# Antibody Fv design against a Thoeris anti-defense 2-like protein

The target was a Thoeris anti-defense 2-like domain-containing protein from Xenorhabdus.

Target sequence: MSEINKPEKTSANQNCFINPDQYKNHDVVAPVGSYPWAIIQLYLGNLMYRNDWDYPNEYIGLVPESGEGDNLPYVIKKRIHNNFEQWQPAQEDMMACDWVMY

Starting Fv, numbered sequentially along each chain: VH: QVQLVQSGAEVKKPGASVKVSCKASGYSFNDYFINWVRQATGQGLEWMGGMLPLFGFTGYAQKFQGRVTMTTNTAISTAYMELSSLRSEDTAVYYCVRVSYDDDGEKSSIFLDPWGQGTLVTVSS VL: QSVLTQPPSASGTPGQRVTISCSGSSSNIGSHYVSWYQQLPGTAPKLLIYSNNKRASGVPDRFSGSKSGTSASLAIGGLQSEDEADYYCAAVDDRLNPGMVFGGGTRLTVL

Every structure and every judgment about binding here came from computation, not from measurement.

## CDR-H3 and the target's polar surface

The first mutant swapped heavy-chain D to S at position 103, and predicted binding was about the same. The aspartate had formed a salt bridge with target R79, rested against H81 and hydrogen-bonded to the N82 backbone. Serine made only a hydrogen bond to N82. The salt bridge therefore seemed dispensable, perhaps because water competes for such charge pairs. The starting design remained the baseline.

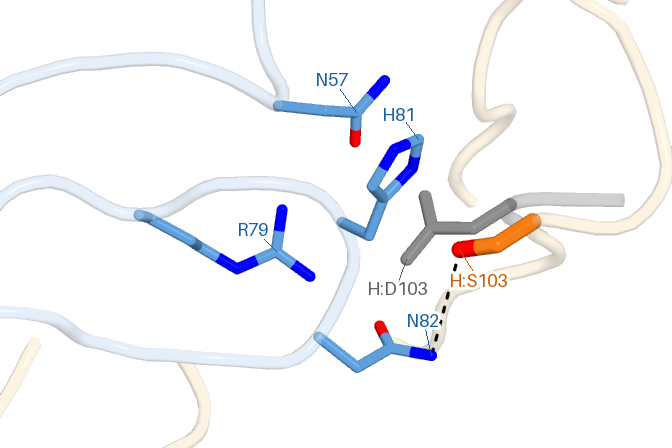
Heavy-chain D to S at position 103 near target N57, R79, H81 and N82, with the old side chain gray, the new one orange and the target's residues blue. Here and below, any dashes link polar atoms that lie close in one sampled model; some don't hold up in repeat predictions, and the text doesn't count them.

Heavy-chain S to A at position 108, together with S to G at position 109, was predicted to be tolerated, with no real gain. Alanine lost the serine's side-chain hydrogen bond to target D54 but kept the backbone bonds to D54 and N57 and the packing against N57. Position 109 only grazed N57 in either form, and heavy-chain L54 lost touch with target V63. Neither hydroxyl appeared essential, and the baseline stood.

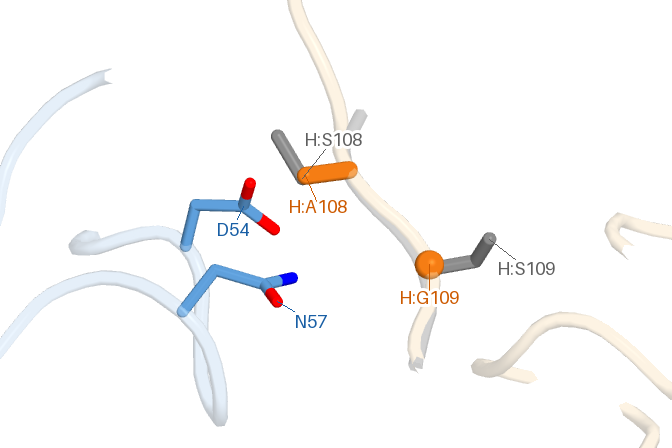
Heavy-chain S to A at position 108 and S to G at position 109, with target D54 and N57.

## CDR-H2, CDR-L3 and heavy-chain position 108

With heavy-chain G to K at position 56, the modelled interaction got stronger. Glycine had made no steady contact, whereas lysine lay against target P64, and neighbouring heavy-chain F55 added contact with target L62. No salt bridge appeared, so the benefit probably came from lysine's hydrocarbon stem extending the nonpolar contact of CDR-H2. This mutant became the baseline.

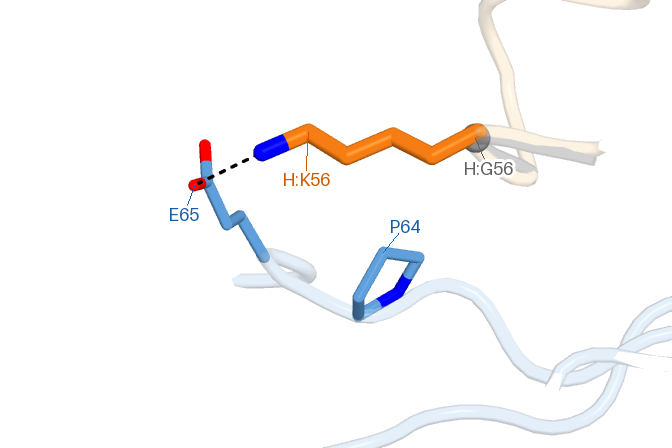
Heavy-chain G to K at position 56, with target P64 and E65.

Light-chain N to K at position 97 outperformed that baseline in silico. Asparagine had only brushed target Y55. Lysine packed against that ring and hydrogen-bonded to target Y49 and the M101 backbone. A long stem ending in a hydrogen-bond donor seemed to suit a site with an aromatic wall and acceptors beyond it. The swap was carried forward.

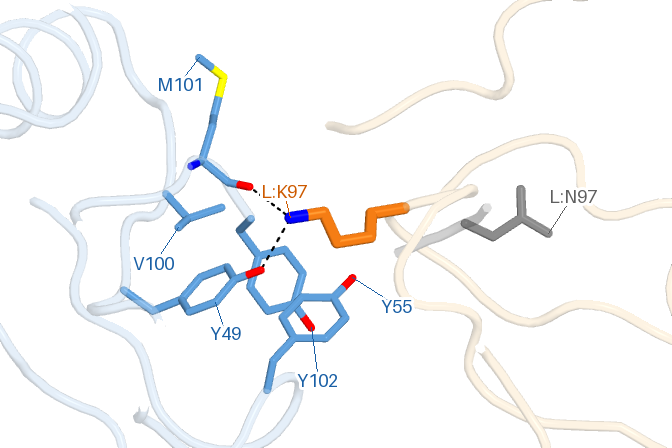
Light-chain N to K at position 97, with target Y49, Y55, V100, M101 and Y102.

The next mutant combined heavy-chain F to Y at position 57 with S to P at position 108, and predicted binding was stronger. Tyrosine kept the phenylalanine's contacts with target N46 and L47 but gave up Y102. Proline lost the backbone hydrogen bond to target D54, retained both the bond and the packing with N57, and added packing against H81. Its ring may also have stiffened CDR-H3, but neither swap could be credited alone. Both entered the baseline.

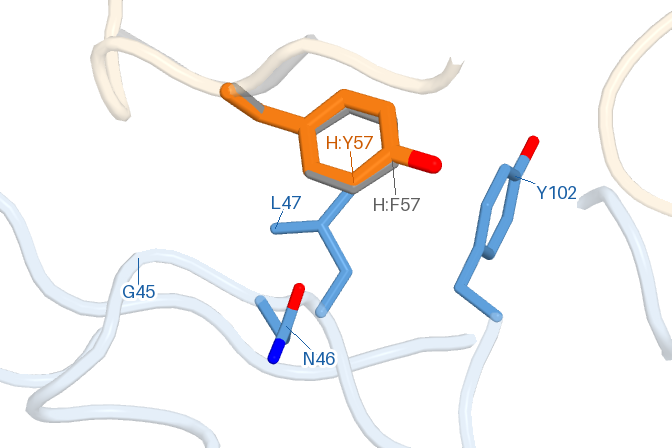
Heavy-chain F to Y at position 57, with target G45, N46, L47 and Y102.

## Contacts around the target's R79, F84 and Y102

Pairing heavy-chain Y to R at position 101 with light-chain K to N at position 97 weakened the modelled interaction. In this baseline, heavy-chain Y101 rested on target N82. Arginine hydrogen-bonded to N82 but pressed against the like-charged R79, and heavy-chain D103 lost its contacts with target H81. The light-chain reversion gave up the bonds to target Y49 and M101 and the packing on Y55 and Y102. Charge repulsion and the missing lysine were both plausible causes, and the pair was dropped.

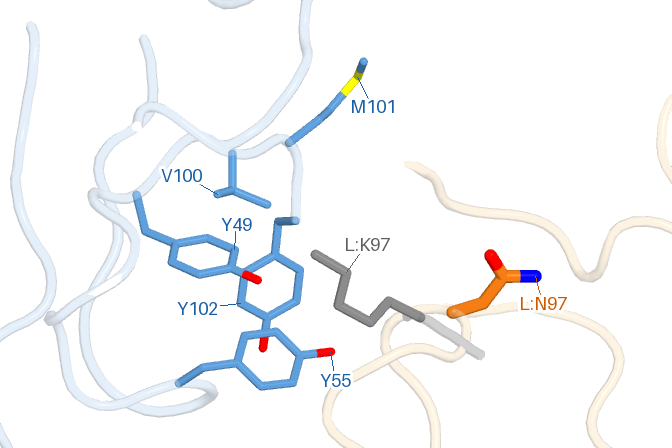
Light-chain K to N at position 97, with target Y49, Y55, V100, M101 and Y102.

Heavy-chain D to F at position 31, made with L to T at position 54, underperformed the baseline in silico. Phenylalanine touched target F84, as aspartate had, and found no new partner. The shorter, more polar threonine kept F84 but lost the leucine's contact with target V63. A salt bridge between heavy-chain K107 and target D54 also disappeared. Poorer nonpolar coverage may have contributed, although the two swaps were not separated. Neither was kept.

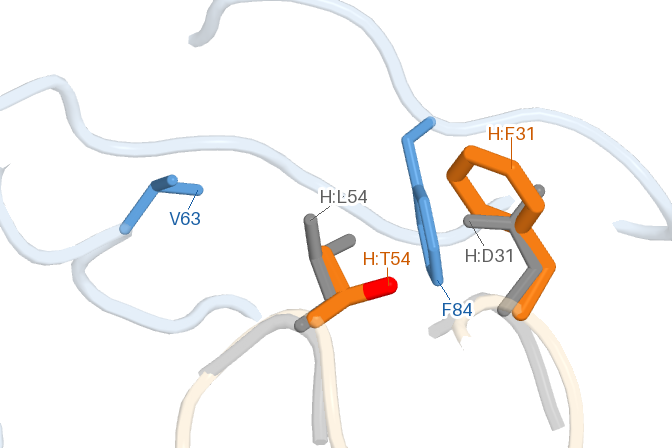
Heavy-chain L to T at position 54 and D to F at position 31, with target V63 and F84.

When heavy-chain Y to L at position 57 was combined with Y to A at position 101, predicted binding was far weaker. Leucine held on to target L47 but not N46. Alanine barely reached target R79 and N82, where tyrosine had packed on N82, and heavy-chain D103 again let go of target H81. Removing both rings probably left the surfaces less well matched, but this mutant could not show which mattered more. The baseline was retained.

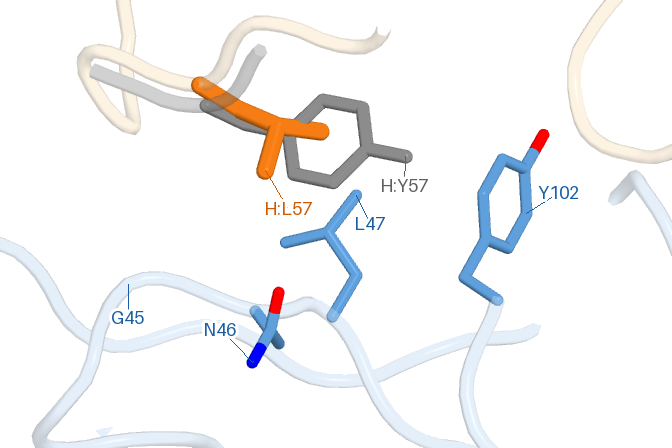
Heavy-chain Y to L at position 57, with target G45, N46, L47 and Y102.

Heavy-chain F to D at position 33 was predicted to be severely damaging and was discarded. Phenylalanine had packed against target Y102, while aspartate merely skimmed R79 and formed no salt bridge. Elsewhere, heavy-chain D31, L54 and F55 lost target F84, V63 and L62, respectively. Heavy-chain F55, Y57 and Y101 gained contacts with target Y59, Y102 and R79, respectively, without making up the loss. The spread of changes suggested that the F33 ring helped seat the surrounding loops.

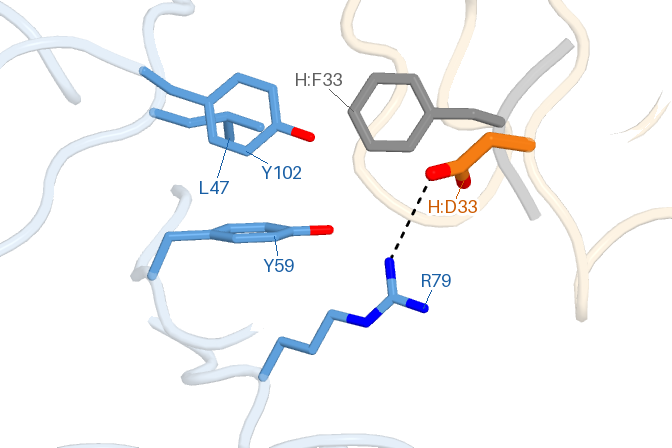
Heavy-chain F to D at position 33, with target L47, Y59, R79 and Y102.

## CDR-H3 along the target's P56, N57 and H81

Heavy-chain Y to F at position 101, with I to Q at position 110, left the modelled interaction essentially unchanged. Phenylalanine kept the packing on target N82 and added R79, while glutamine lay against target P56 as isoleucine had. The tyrosine hydroxyl seemed unnecessary and position 110 seemed to accept a polar residue, though the two effects could have offset each other. The baseline stayed as it was.

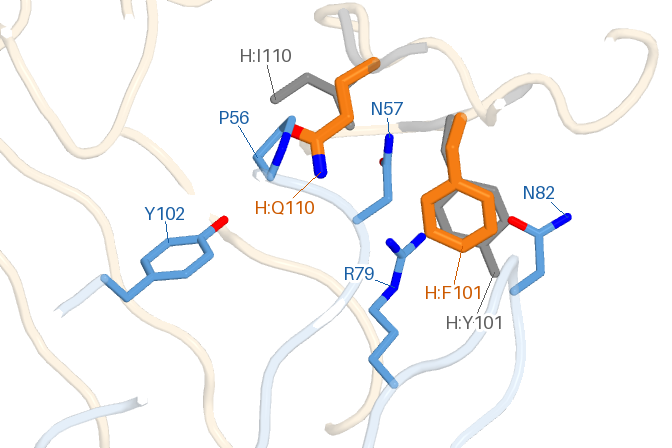
Heavy-chain I to Q at position 110 and Y to F at position 101, with target P56, N57, R79, N82 and Y102.

The swap of heavy-chain P to R at position 108 was neutral in silico and was not adopted. Arginine preserved the backbone bond to target N57 and the packing on N57 and H81, and added a hydrogen bond to H81. Meanwhile, heavy-chain D103 lost its own bond to H81, and heavy-chain K107 lost its salt bridge with target D54. Gains and losses may have cancelled, and proline's rigidity did not appear essential. The backbone bond to N57 had persisted with serine, alanine, proline and arginine alike.

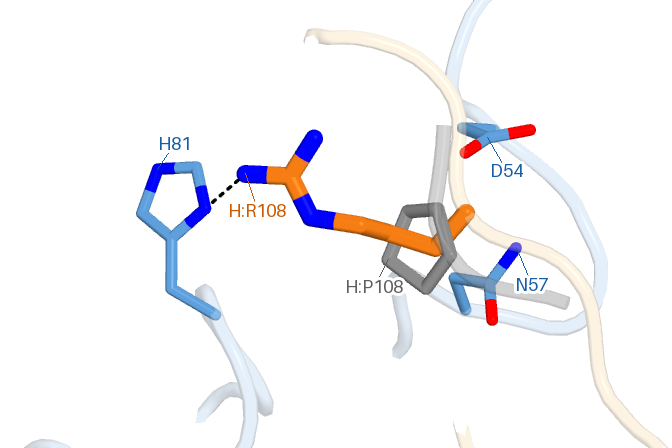
Heavy-chain P to R at position 108, with target D54, N57 and H81.

## The aromatic residues of CDR-H1 and CDR-H2

On its own, heavy-chain Y to L at position 57 made predicted binding much weaker. Leucine again touched target L47 but missed N46, while heavy-chain K56 came off target P64 and heavy-chain D103 stopped packing on H81. This swap was thus sufficient for a large loss, leaving the cost of the earlier alanine at position 101 unknown. Phenylalanine and tyrosine had both spanned N46 and L47, which suggested a need for a broad, flat ring. Tyrosine stayed.

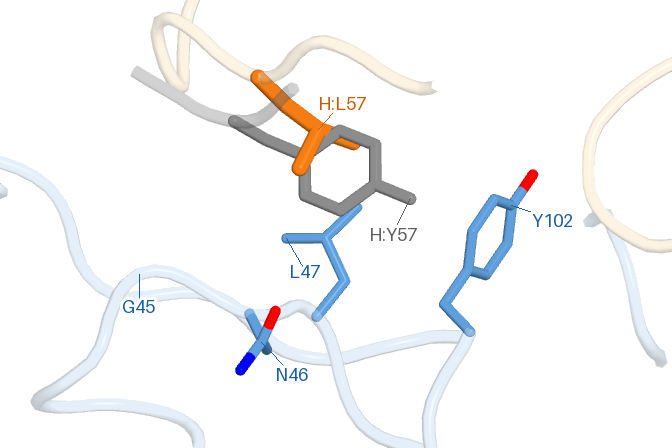
Heavy-chain Y to L at position 57, with target G45, N46, L47 and Y102.

A mutant carrying heavy-chain D to V at position 31 and F to E at position 55 fell far below the baseline in silico. It could not be placed reliably on the target, so its contacts were unknown. In the baseline, heavy-chain D31 touched target F84, and heavy-chain F55 nestled among target L47, G61, L62, V63, K77 and F84. Putting a carboxylate into that largely nonpolar site was the likelier cause, though the valine's share was not isolated. Both swaps were set aside.

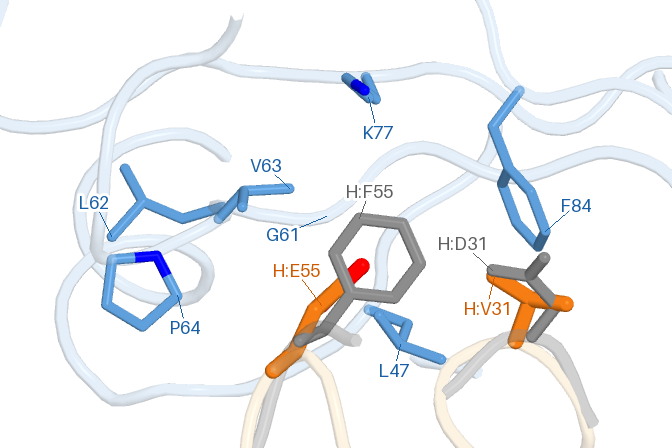
Heavy-chain F to E at position 55 and D to V at position 31, laid onto the earlier design's pose, with target L47, G61, L62, V63, P64, K77 and F84.

Heavy-chain F to Y at position 33 was expected to hurt binding. Tyrosine made only glancing contact with target Y102, where phenylalanine had packed against it. Heavy-chain Y57 picked up Y102, and heavy-chain D31 lost target F84. Taken with the larger loss for aspartate, this suggested a site that wanted a ring and had little use for a polar tip. F33 was kept.

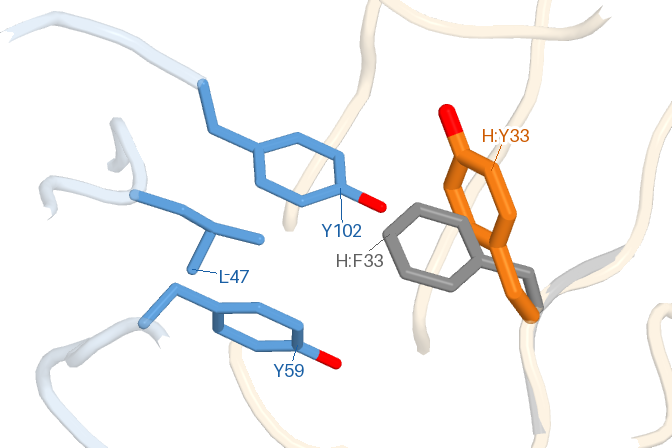
Heavy-chain F to Y at position 33, with target L47, Y59 and Y102.

After heavy-chain F to Y at position 55, the modelled interaction got weaker. Tyrosine kept most of the phenylalanine's contacts, traded target L62 for Y59 and hydrogen-bonded to the K77 backbone. Heavy-chain K56, however, lost target P64. The new bond apparently did not repay the cost of accommodating a hydroxyl and shifting the loop's contacts, so phenylalanine remained.

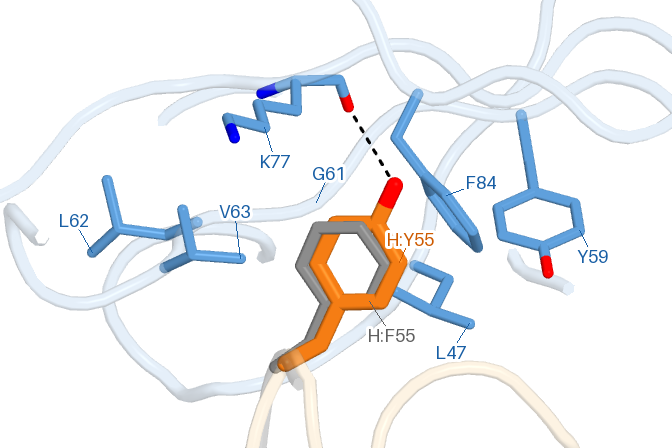
Heavy-chain F to Y at position 55, with target L47, Y59, G61, L62, V63, K77 and F84.

## The resulting interface

The best design carried heavy-chain G to K at position 56, F to Y at position 57 and S to P at position 108, plus light-chain N to K at position 97. It far outperformed the starting Fv in silico, and its interface was predicted with confidence.

Final Fv: VH: QVQLVQSGAEVKKPGASVKVSCKASGYSFNDYFINWVRQATGQGLEWMGGMLPLFKYTGYAQKFQGRVTMTTNTAISTAYMELSSLRSEDTAVYYCVRVSYDDDGEKPSIFLDPWGQGTLVTVSS VL: QSVLTQPPSASGTPGQRVTISCSGSSSNIGSHYVSWYQQLPGTAPKLLIYSNNKRASGVPDRFSGSKSGTSASLAIGGLQSEDEADYYCAAVDDRLKPGMVFGGGTRLTVL

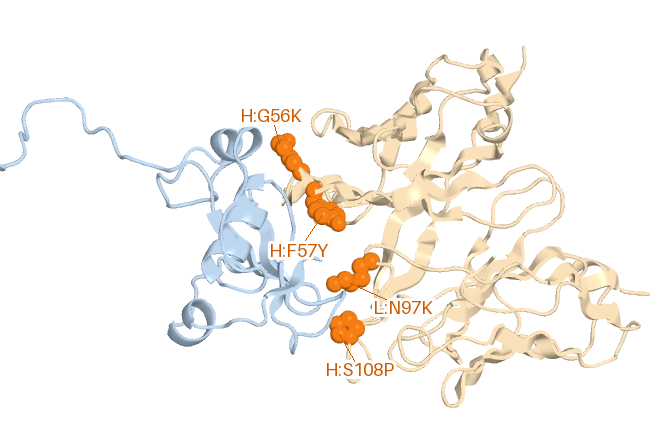
The whole final complex, with the target pale blue, the binder pale orange and the side chains that differ from the start as orange spheres.

The predictions favored an aromatic heavy-chain core: F55 in the patch around target L47, V63 and F84, F33 against target Y102, and a ring at position 57 across target N46 and L47. Lysine was favored at heavy-chain 56, against target P64, and at light-chain 97, reaching target Y49, Y55 and M101. CDR-H3 was more permissive at positions 103 and 108 to 110, with the backbone bond from 108 to target N57 a steady feature.

The predictions argued against tyrosine at heavy-chain 33 or 55, aspartate at 33 and leucine at 57. On the weaker evidence of paired swaps, they also favored keeping leucine at heavy-chain 54 and a ring at 101, and avoiding glutamate at 55 or a positive charge beside target R79.